# Side-chain replacements in a minibinder for ATP synthase subunit delta

The target is the delta subunit of a bacterial ATP synthase, or a domain of it. Its binding site combines helices, strands and loops, with hydrophobic side chains among polar ones.

Target sequence: MKHKISAKKLSDTLFEISKENNLLDEVNNSVLEFDRILKINRDLKSFMQSKRYSQDEKFSILSETFGAQISNVVLTVLSYVSGVKAVDTIGQIRRNFFEKYKHEKNIVSVHATLSSDISDEDIVAMQKQLSQNLKKEADLTVEVDKSLIGGAKFRIENKFLDASIKSQLKNIKLDLMKI

Starting binder, 71 residues: GLSEKEKRRIKKRLKELLREVVRKGKGPSWLSFVYFLVFLEAFSEDPTPLESEQFQEVFEEALEEVLEEFQ

Predicted starting complex, target first:
């Protein structure tokens, strides 16, 4: 009877090996890149889901295909993943590893929900300002919700701040700014 | 609540950042960002409802004063 190795156990193992060998940055980049490729490549999804390959066979094929761009430690861990939920499992490995990686690197996650579109240049500028003020690397992610009436909502790790500007004040201040 | 000294410190910091936002013609998202940024600087712990109201009042005053500087 096959045993199933959990995404949490695989990601914890990957993290500990990476930390002990000073490979955290390389492994983080490799897991992100593999997950990105997996999301857009139907043949890779099918291969990862397939149960026809032994772990050694899966590793050999992954290494031949990705060995030049993806860390062998990552490919080794991925060779243990198969079945219908393989794509979900790999996504869970990526997310779990990234949370541990951010904590180890003293990176603070900030999520902003804005009421209007914002340029990529402005996002980069905001992220720089956040990092300077927090004295930590900030990872700013932005989402636009046009149903949000004025202002923005910010979440920093597990803390939530609603920085909404009251509609009446917003209208007055915006009119003054147009002059 | 916030002391008068704290309010003055917060207003000075807000005006510094808001002048750049207004000078560059940045939109409402930058106003909310300045609010958030100075809020984080001012409160290491969650503010009381009164402190939150006072902070918003100081922000409004700071913005009004900056806008008048550019009129």

All structures and binding changes here come from computational prediction, and none is measured. Each design makes replacements in the reference, the best binder so far, which is initially the starting sequence.

## Leu37Tyr and Leu63Val

Would Leu37Tyr with Leu63Val compromise the binder's hold? Yes, severely, according to the prediction.

Binder Leu37 rests against target Gln129, Leu130 and Asn133, while Leu63 has no stable target contact. The variant cannot be placed reliably. Tyrosine may be too bulky here, or valine may unsettle the binder's third helix.

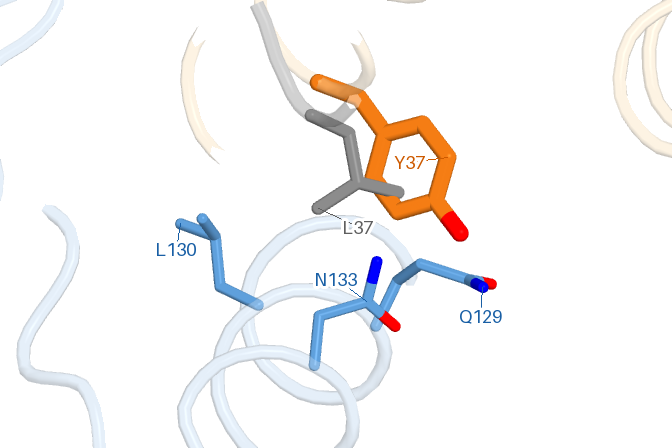
Leu37Tyr is overlaid on the earlier pose near target Gln129, Leu130 and Asn133, with the old side chain gray, the new one orange and target residues blue. The close-ups each come from a single predicted structure, whose polar contacts are dashed; the text goes by what most predictions agree on, which may be fewer bonds.

## Leu17Met and Phe36Gln

How does Leu17Met with Phe36Gln rate for binding? It is predicted to be very harmful.

Binder Leu17 only grazes target Gln129, but Phe36 sits against target Val110, Phe154 and Leu161. No dependable bound arrangement emerges, plausibly because polar glutamine suits that hydrophobic patch poorly.

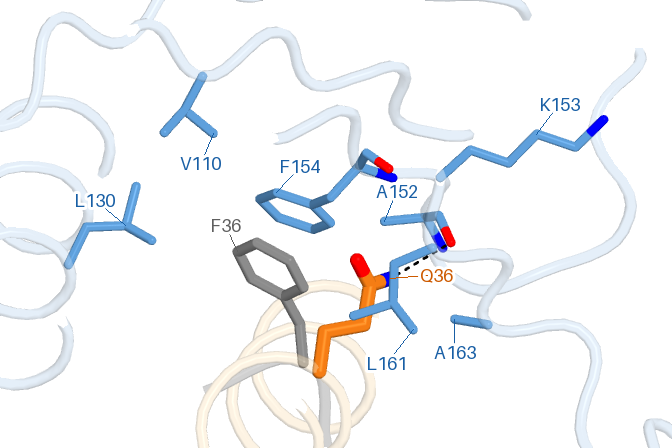
Phe36Gln is shown with target residues including Val110, Phe154 and Leu161.

## Phe36Met and Glu41Tyr

Can Phe36Met with Glu41Tyr be regarded as beneficial? No, it is computed to be strongly detrimental.

The binder gives up the Phe36 ring and the glutamate that hydrogen-bonds to target Asn133, and its placement becomes uncertain. Methionine is hydrophobic, so ring shape may matter too, although either replacement could be responsible.

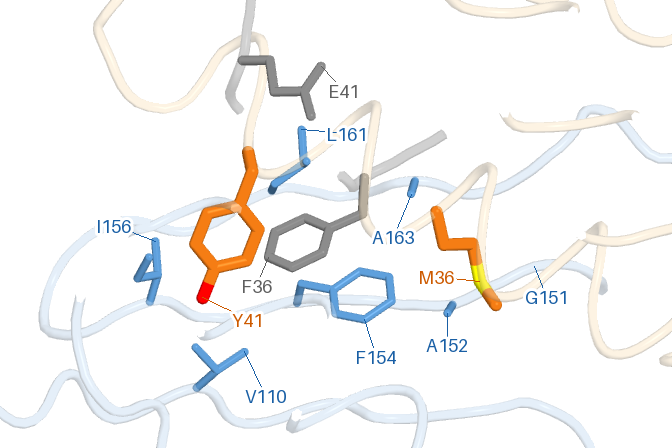
Phe36Met and Glu41Tyr are overlaid on the earlier pose, with target Val110, Phe154 and Leu161.

## Phe39Trp and Ser44Pro

Is the design with Phe39Trp and Ser44Pro worth pursuing? Yes, it is predicted to bind better and becomes the reference.

Binder Trp39 keeps the contact with target Leu161, and Pro44, like serine, just brushes target Lys159. The binder shifts, bringing its Tyr35 against target Leu161 and its Phe36 and Leu40 against target Ile156. The larger ring, a stiffer loop or both may encourage this seating.

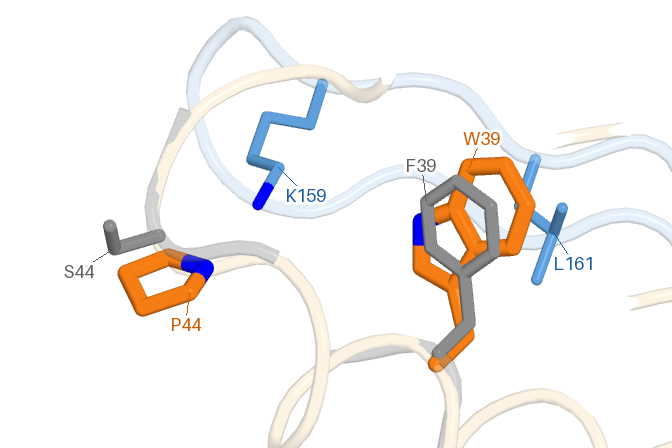
Phe39Trp and Ser44Pro appear beside target Lys159 and Leu161.

## Leu31Arg and Pro44Asn

Would Leu31Arg with Pro44Asn loosen the hold? Yes, a much weaker hold is expected.

Binder Leu31 has no consistent target partner and Pro44 only skims target Lys159, yet the variant finds no reliable position. The contacts do not explain this; an effect on the binder's fold is possible.

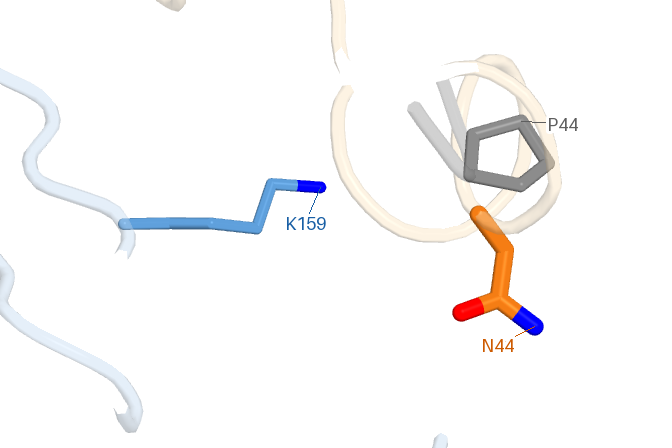
Pro44Asn is overlaid on the earlier pose near target Lys159.

## Leu31Ala and Leu37Ser

How should Leu31Ala with Leu37Ser be rated? The prediction makes it very harmful.

No trustworthy complex results. Small, polar serine probably cannot reproduce leucine's packing against target Gln129, Leu130 and Asn133. Binder Leu31 also changes again, so it may share the blame.

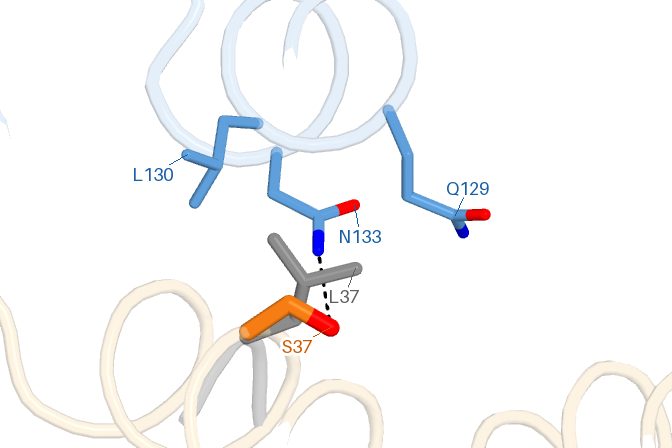
Leu37Ser is shown with target Gln129, Leu130 and Asn133.

## Phe33Thr and Tyr35Met

Does Phe33Thr with Tyr35Met benefit engagement of the target? No, modelled engagement falls sharply.

In the reference, binder Phe33 meets target Met126, Gln129 and Phe154, and Tyr35 meets target Leu161. Removing both rings likely strips away much of the buried surface, and the variant has no convincing placement.

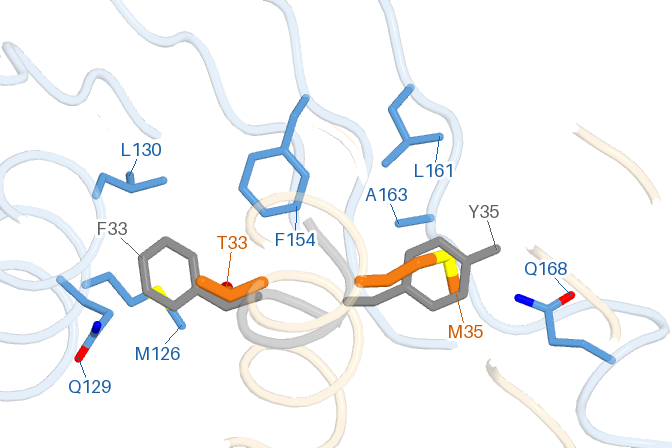
Phe33Thr and Tyr35Met appear with target Met126, Gln129, Phe154 and Leu161.

## Glu4Lys and Trp30Lys

Is Glu4Lys with Trp30Lys worth pursuing? No, it is predicted to bind far worse.

Binder Glu4 makes no lasting target contact, whereas Trp30 covers target Asp122, Ala125 and Met126. Lysine could in principle pair with the aspartate, but no dependable complex appears. Losing the broad indole ring is the likelier cause.

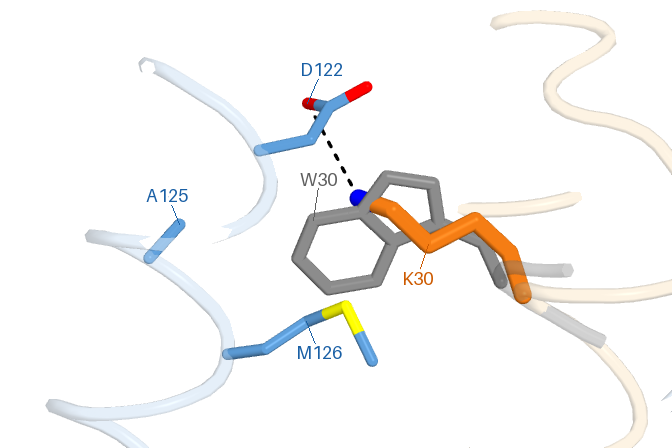
Trp30Lys is shown with target Asp122, Ala125 and Met126.

## Ser29Ile and Glu60Asn

Would Ser29Ile with Glu60Asn compromise the hold? No, the predicted hold tightens greatly, and this design becomes the reference.

Binder Ser29 scarcely reaches the target, while Ile29 nestles against target Leu114, Ser116, Ile118 and Gly151. Binder Ser32 gains a hydrogen bond to the backbone of target Ala152 and contact with Ala163, and binder Pro28 meets target Ile165. Asn60 merely loses a glancing contact with target Lys173. Filling a hydrophobic hollow at position 29 is the likelier explanation, though neither replacement is tested alone.

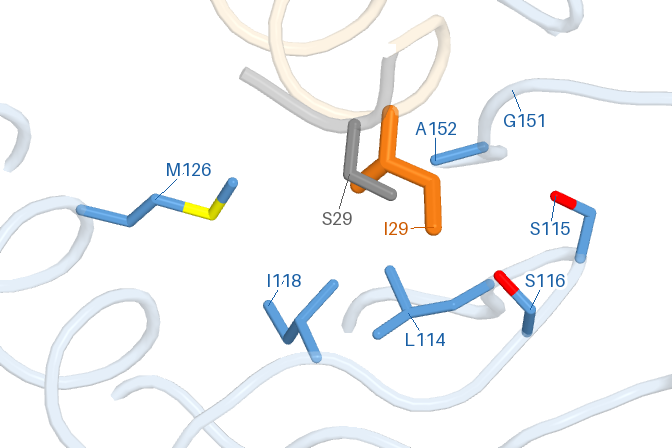
Ser29Ile appears among target Leu114, Ser116, Ile118 and Gly151.

## Trp30Tyr and Ser32Asn

How does Trp30Tyr with Ser32Asn rate? It is computed to be very harmful.

Binder Tyr30 retains a hydrogen bond to target Asp122. Asn32, however, trades serine's bonds to the backbone of target Ala152 and Ala163 for one to Gly150. The binder shifts, and its Pro28, Tyr35 and Trp39 lose contacts, suggesting little spare room at position 32.

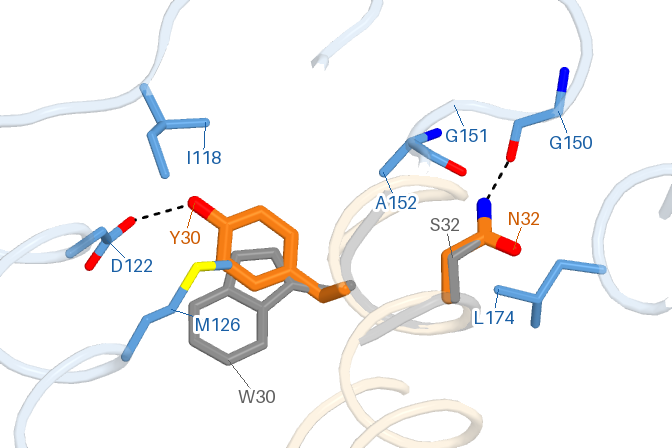
Ser32Asn and Trp30Tyr are shown near target Asp122, Gly150 and Ala152, with the old binder overlaid on the new pose.

## Ile29Tyr and Gln56Ser

Can Ile29Tyr with Gln56Ser be considered beneficial? No, it is predicted to be highly detrimental.

Binder Tyr29 hydrogen-bonds to target Asp122 but leaves Ser116 and Gly151, and Ser56 hardly reaches target Gln168, where glutamine rested. Binder Pro28 also parts from target Ile165. The long ring may fit the hollow poorly despite its new bond.

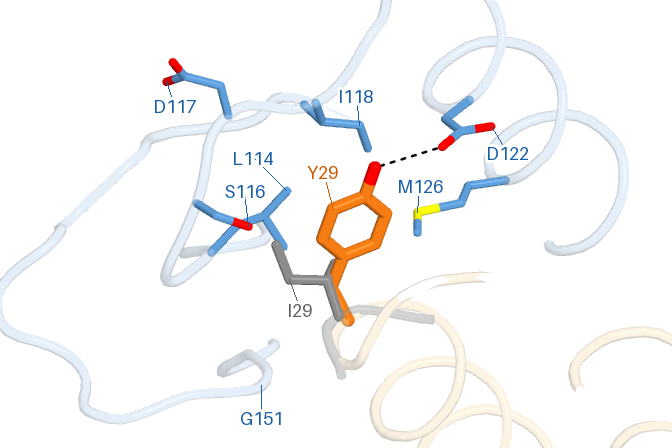
Ile29Tyr is shown with target Leu114, Ile118, Asp122 and Met126.

## Leu37Met and Leu63Pro

Does Leu37Met with Leu63Pro merit pursuit? No, it is expected to bind worse.

Binder Met37 keeps target Gln129 but loses Leu130 and Asn133. Position 63 stays off the target, though proline could disrupt its helix. Either effect could account for the decline.

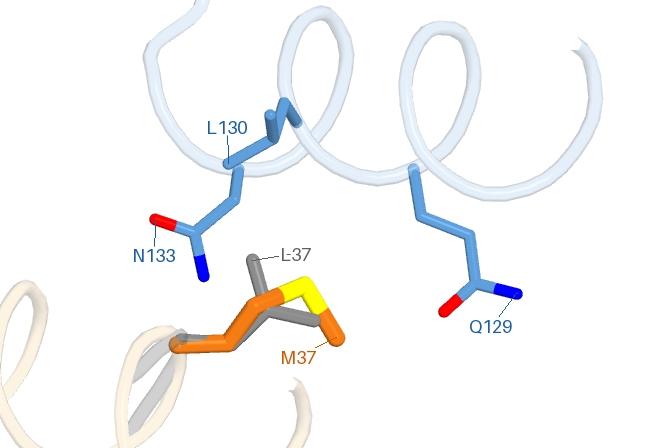
Leu37Met appears beside target Gln129, Leu130 and Asn133.

## Ser32Gln and Leu40Ile

Would Ser32Gln with Leu40Ile weaken the hold? Yes, the computed loss is large.

Binder Ile40 settles against target Leu134. Gln32, like asparagine, bonds to the backbone of target Gly150 instead of Ala152 and Ala163, and binder Pro28 and Tyr35 again lose contacts. The repetition suggests that position 32 needs a small side chain.

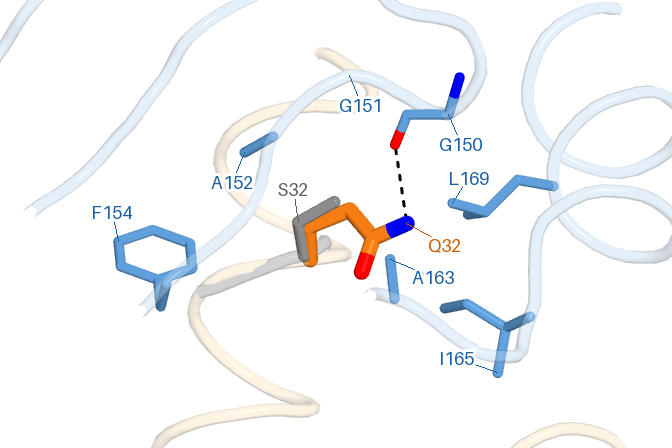
Ser32Gln is shown with target Gly150, Ala152 and Ala163.

## Pro28Glu and Trp39Tyr

What rating does Pro28Glu with Trp39Tyr earn? Harmful, by prediction.

Binder Glu28 still touches target Ile165, while Tyr39 keeps target Leu161 but loses Lys159. The smaller ring may cover too little, or proline's rigidity near the start of the helix may be missed.

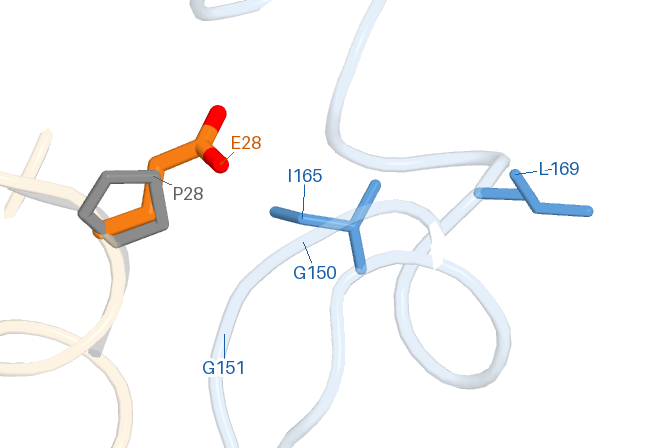
Pro28Glu appears near target Gly150, Gly151, Ile165 and Leu169.

## Trp30Tyr and Phe33Tyr

Is Trp30Tyr with Phe33Tyr good for engagement? No, it is modelled as detrimental.

Binder Tyr30 keeps the bond to target Asp122 and exchanges Ala125 for Ile118. Binder Tyr33 bonds to the backbone of target Met126 but leaves Gln129. Elsewhere, bonds form to target Gln168, and one to Asn133 disappears. The added hydrogen bonds apparently do not repay altered packing or the cost of burying a hydroxyl.

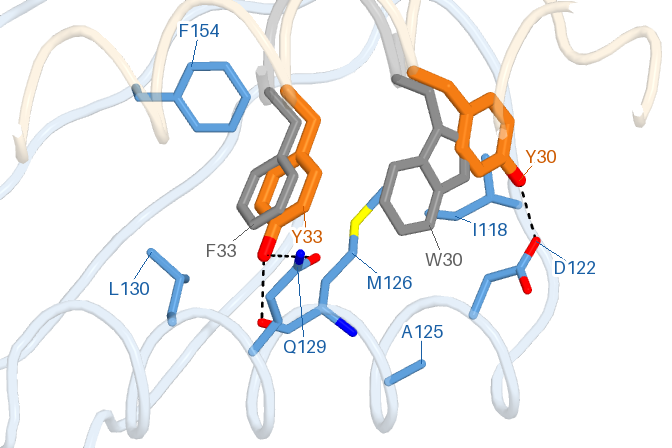
Phe33Tyr and Trp30Tyr are shown with target Asp122, Met126, Leu130 and Phe154.

## Ile29Val and Phe36Ile

Is Ile29Val with Phe36Ile worth taking further? No, predicted binding is far worse.

Binder Val29 keeps target Leu114 and Ile118 but loses Ser116 and Gly151. Binder Ile36 gains target Ala163 but loses Val110, Leu130 and Ile156. Both smaller side chains may underfill their sites, and a new salt bridge from binder Asp46 to target Lys159 does not make up the difference.

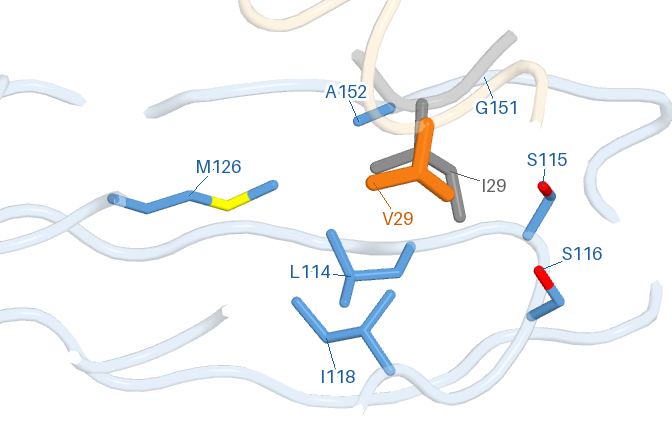
Ile29Val appears among target Leu114, Ser116, Ile118 and Gly151.

## Lys26Met and Leu67Ser

Would Lys26Met with Leu67Ser compromise the hold? Probably not; the predicted hold is about the same, and the reference stands.

Binder Met26 gives up lysine's salt bridge with target Asp122, and Ile29 loses target Ser116. Position 67 has no stable target contact either way. The bridge seems dispensable, perhaps because water competes for it.

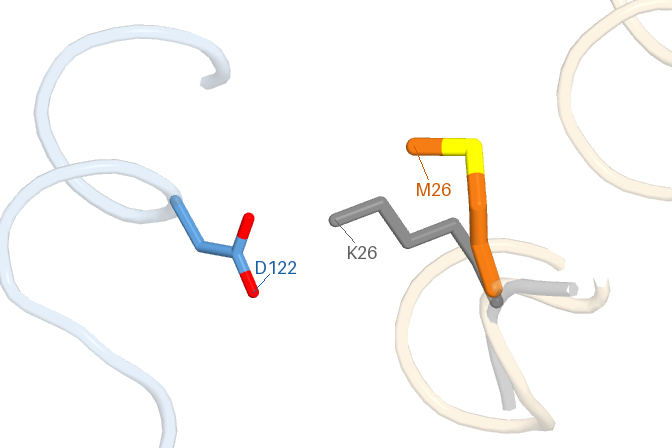
Lys26Met is shown beside target Asp122.

## What this target wants from a binder

The best design carries Ser29Ile, Phe39Trp, Ser44Pro and Glu60Asn. Its interface is confidently modelled, and it is predicted to bind far better than the start.

Its sequence: GLSEKEKRRIKKRLKELLREVVRKGKGPIWLSFVYFLVWLEAFPEDPTPLESEQFQEVFNEALEEVLEEFQ

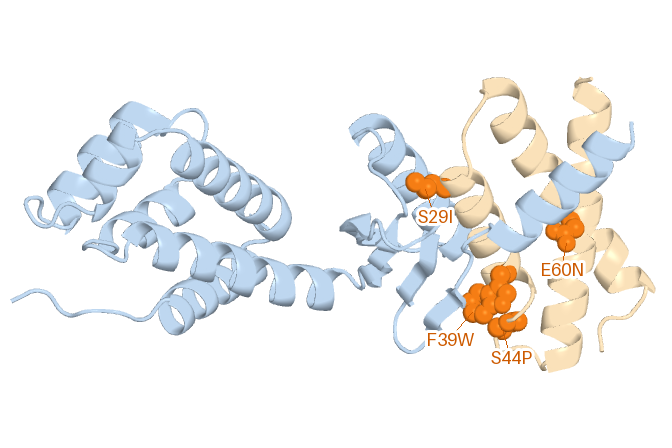
The whole complex shows the target in pale blue and the binder in pale orange, with Ser29Ile, Phe39Trp, Ser44Pro and Glu60Asn as orange spheres.

The predictions favor a largely hydrophobic face on the binder's second helix, although paired replacements make each positional preference an inference. Binder position 29 suits isoleucine, which spans target Leu114, Ile118 and Gly151. Position 32 suits a small serine that hydrogen-bonds to the target backbone. Binder Trp30, Phe33 and Leu37 cover the target's helical surface from Asp122 to Asn133, while the rings of binder Tyr35, Phe36 and Trp39 cover its strands around Leu161. Proline is retained at binder position 44, and the Lys26 salt bridge appears optional.

The predictions disfavor enlarging binder Ser32, changing the size of Ile29 or Leu37, and making the interface rings smaller or more polar. They also counsel care with binder Leu31 and Leu63, which may support the fold without touching the target.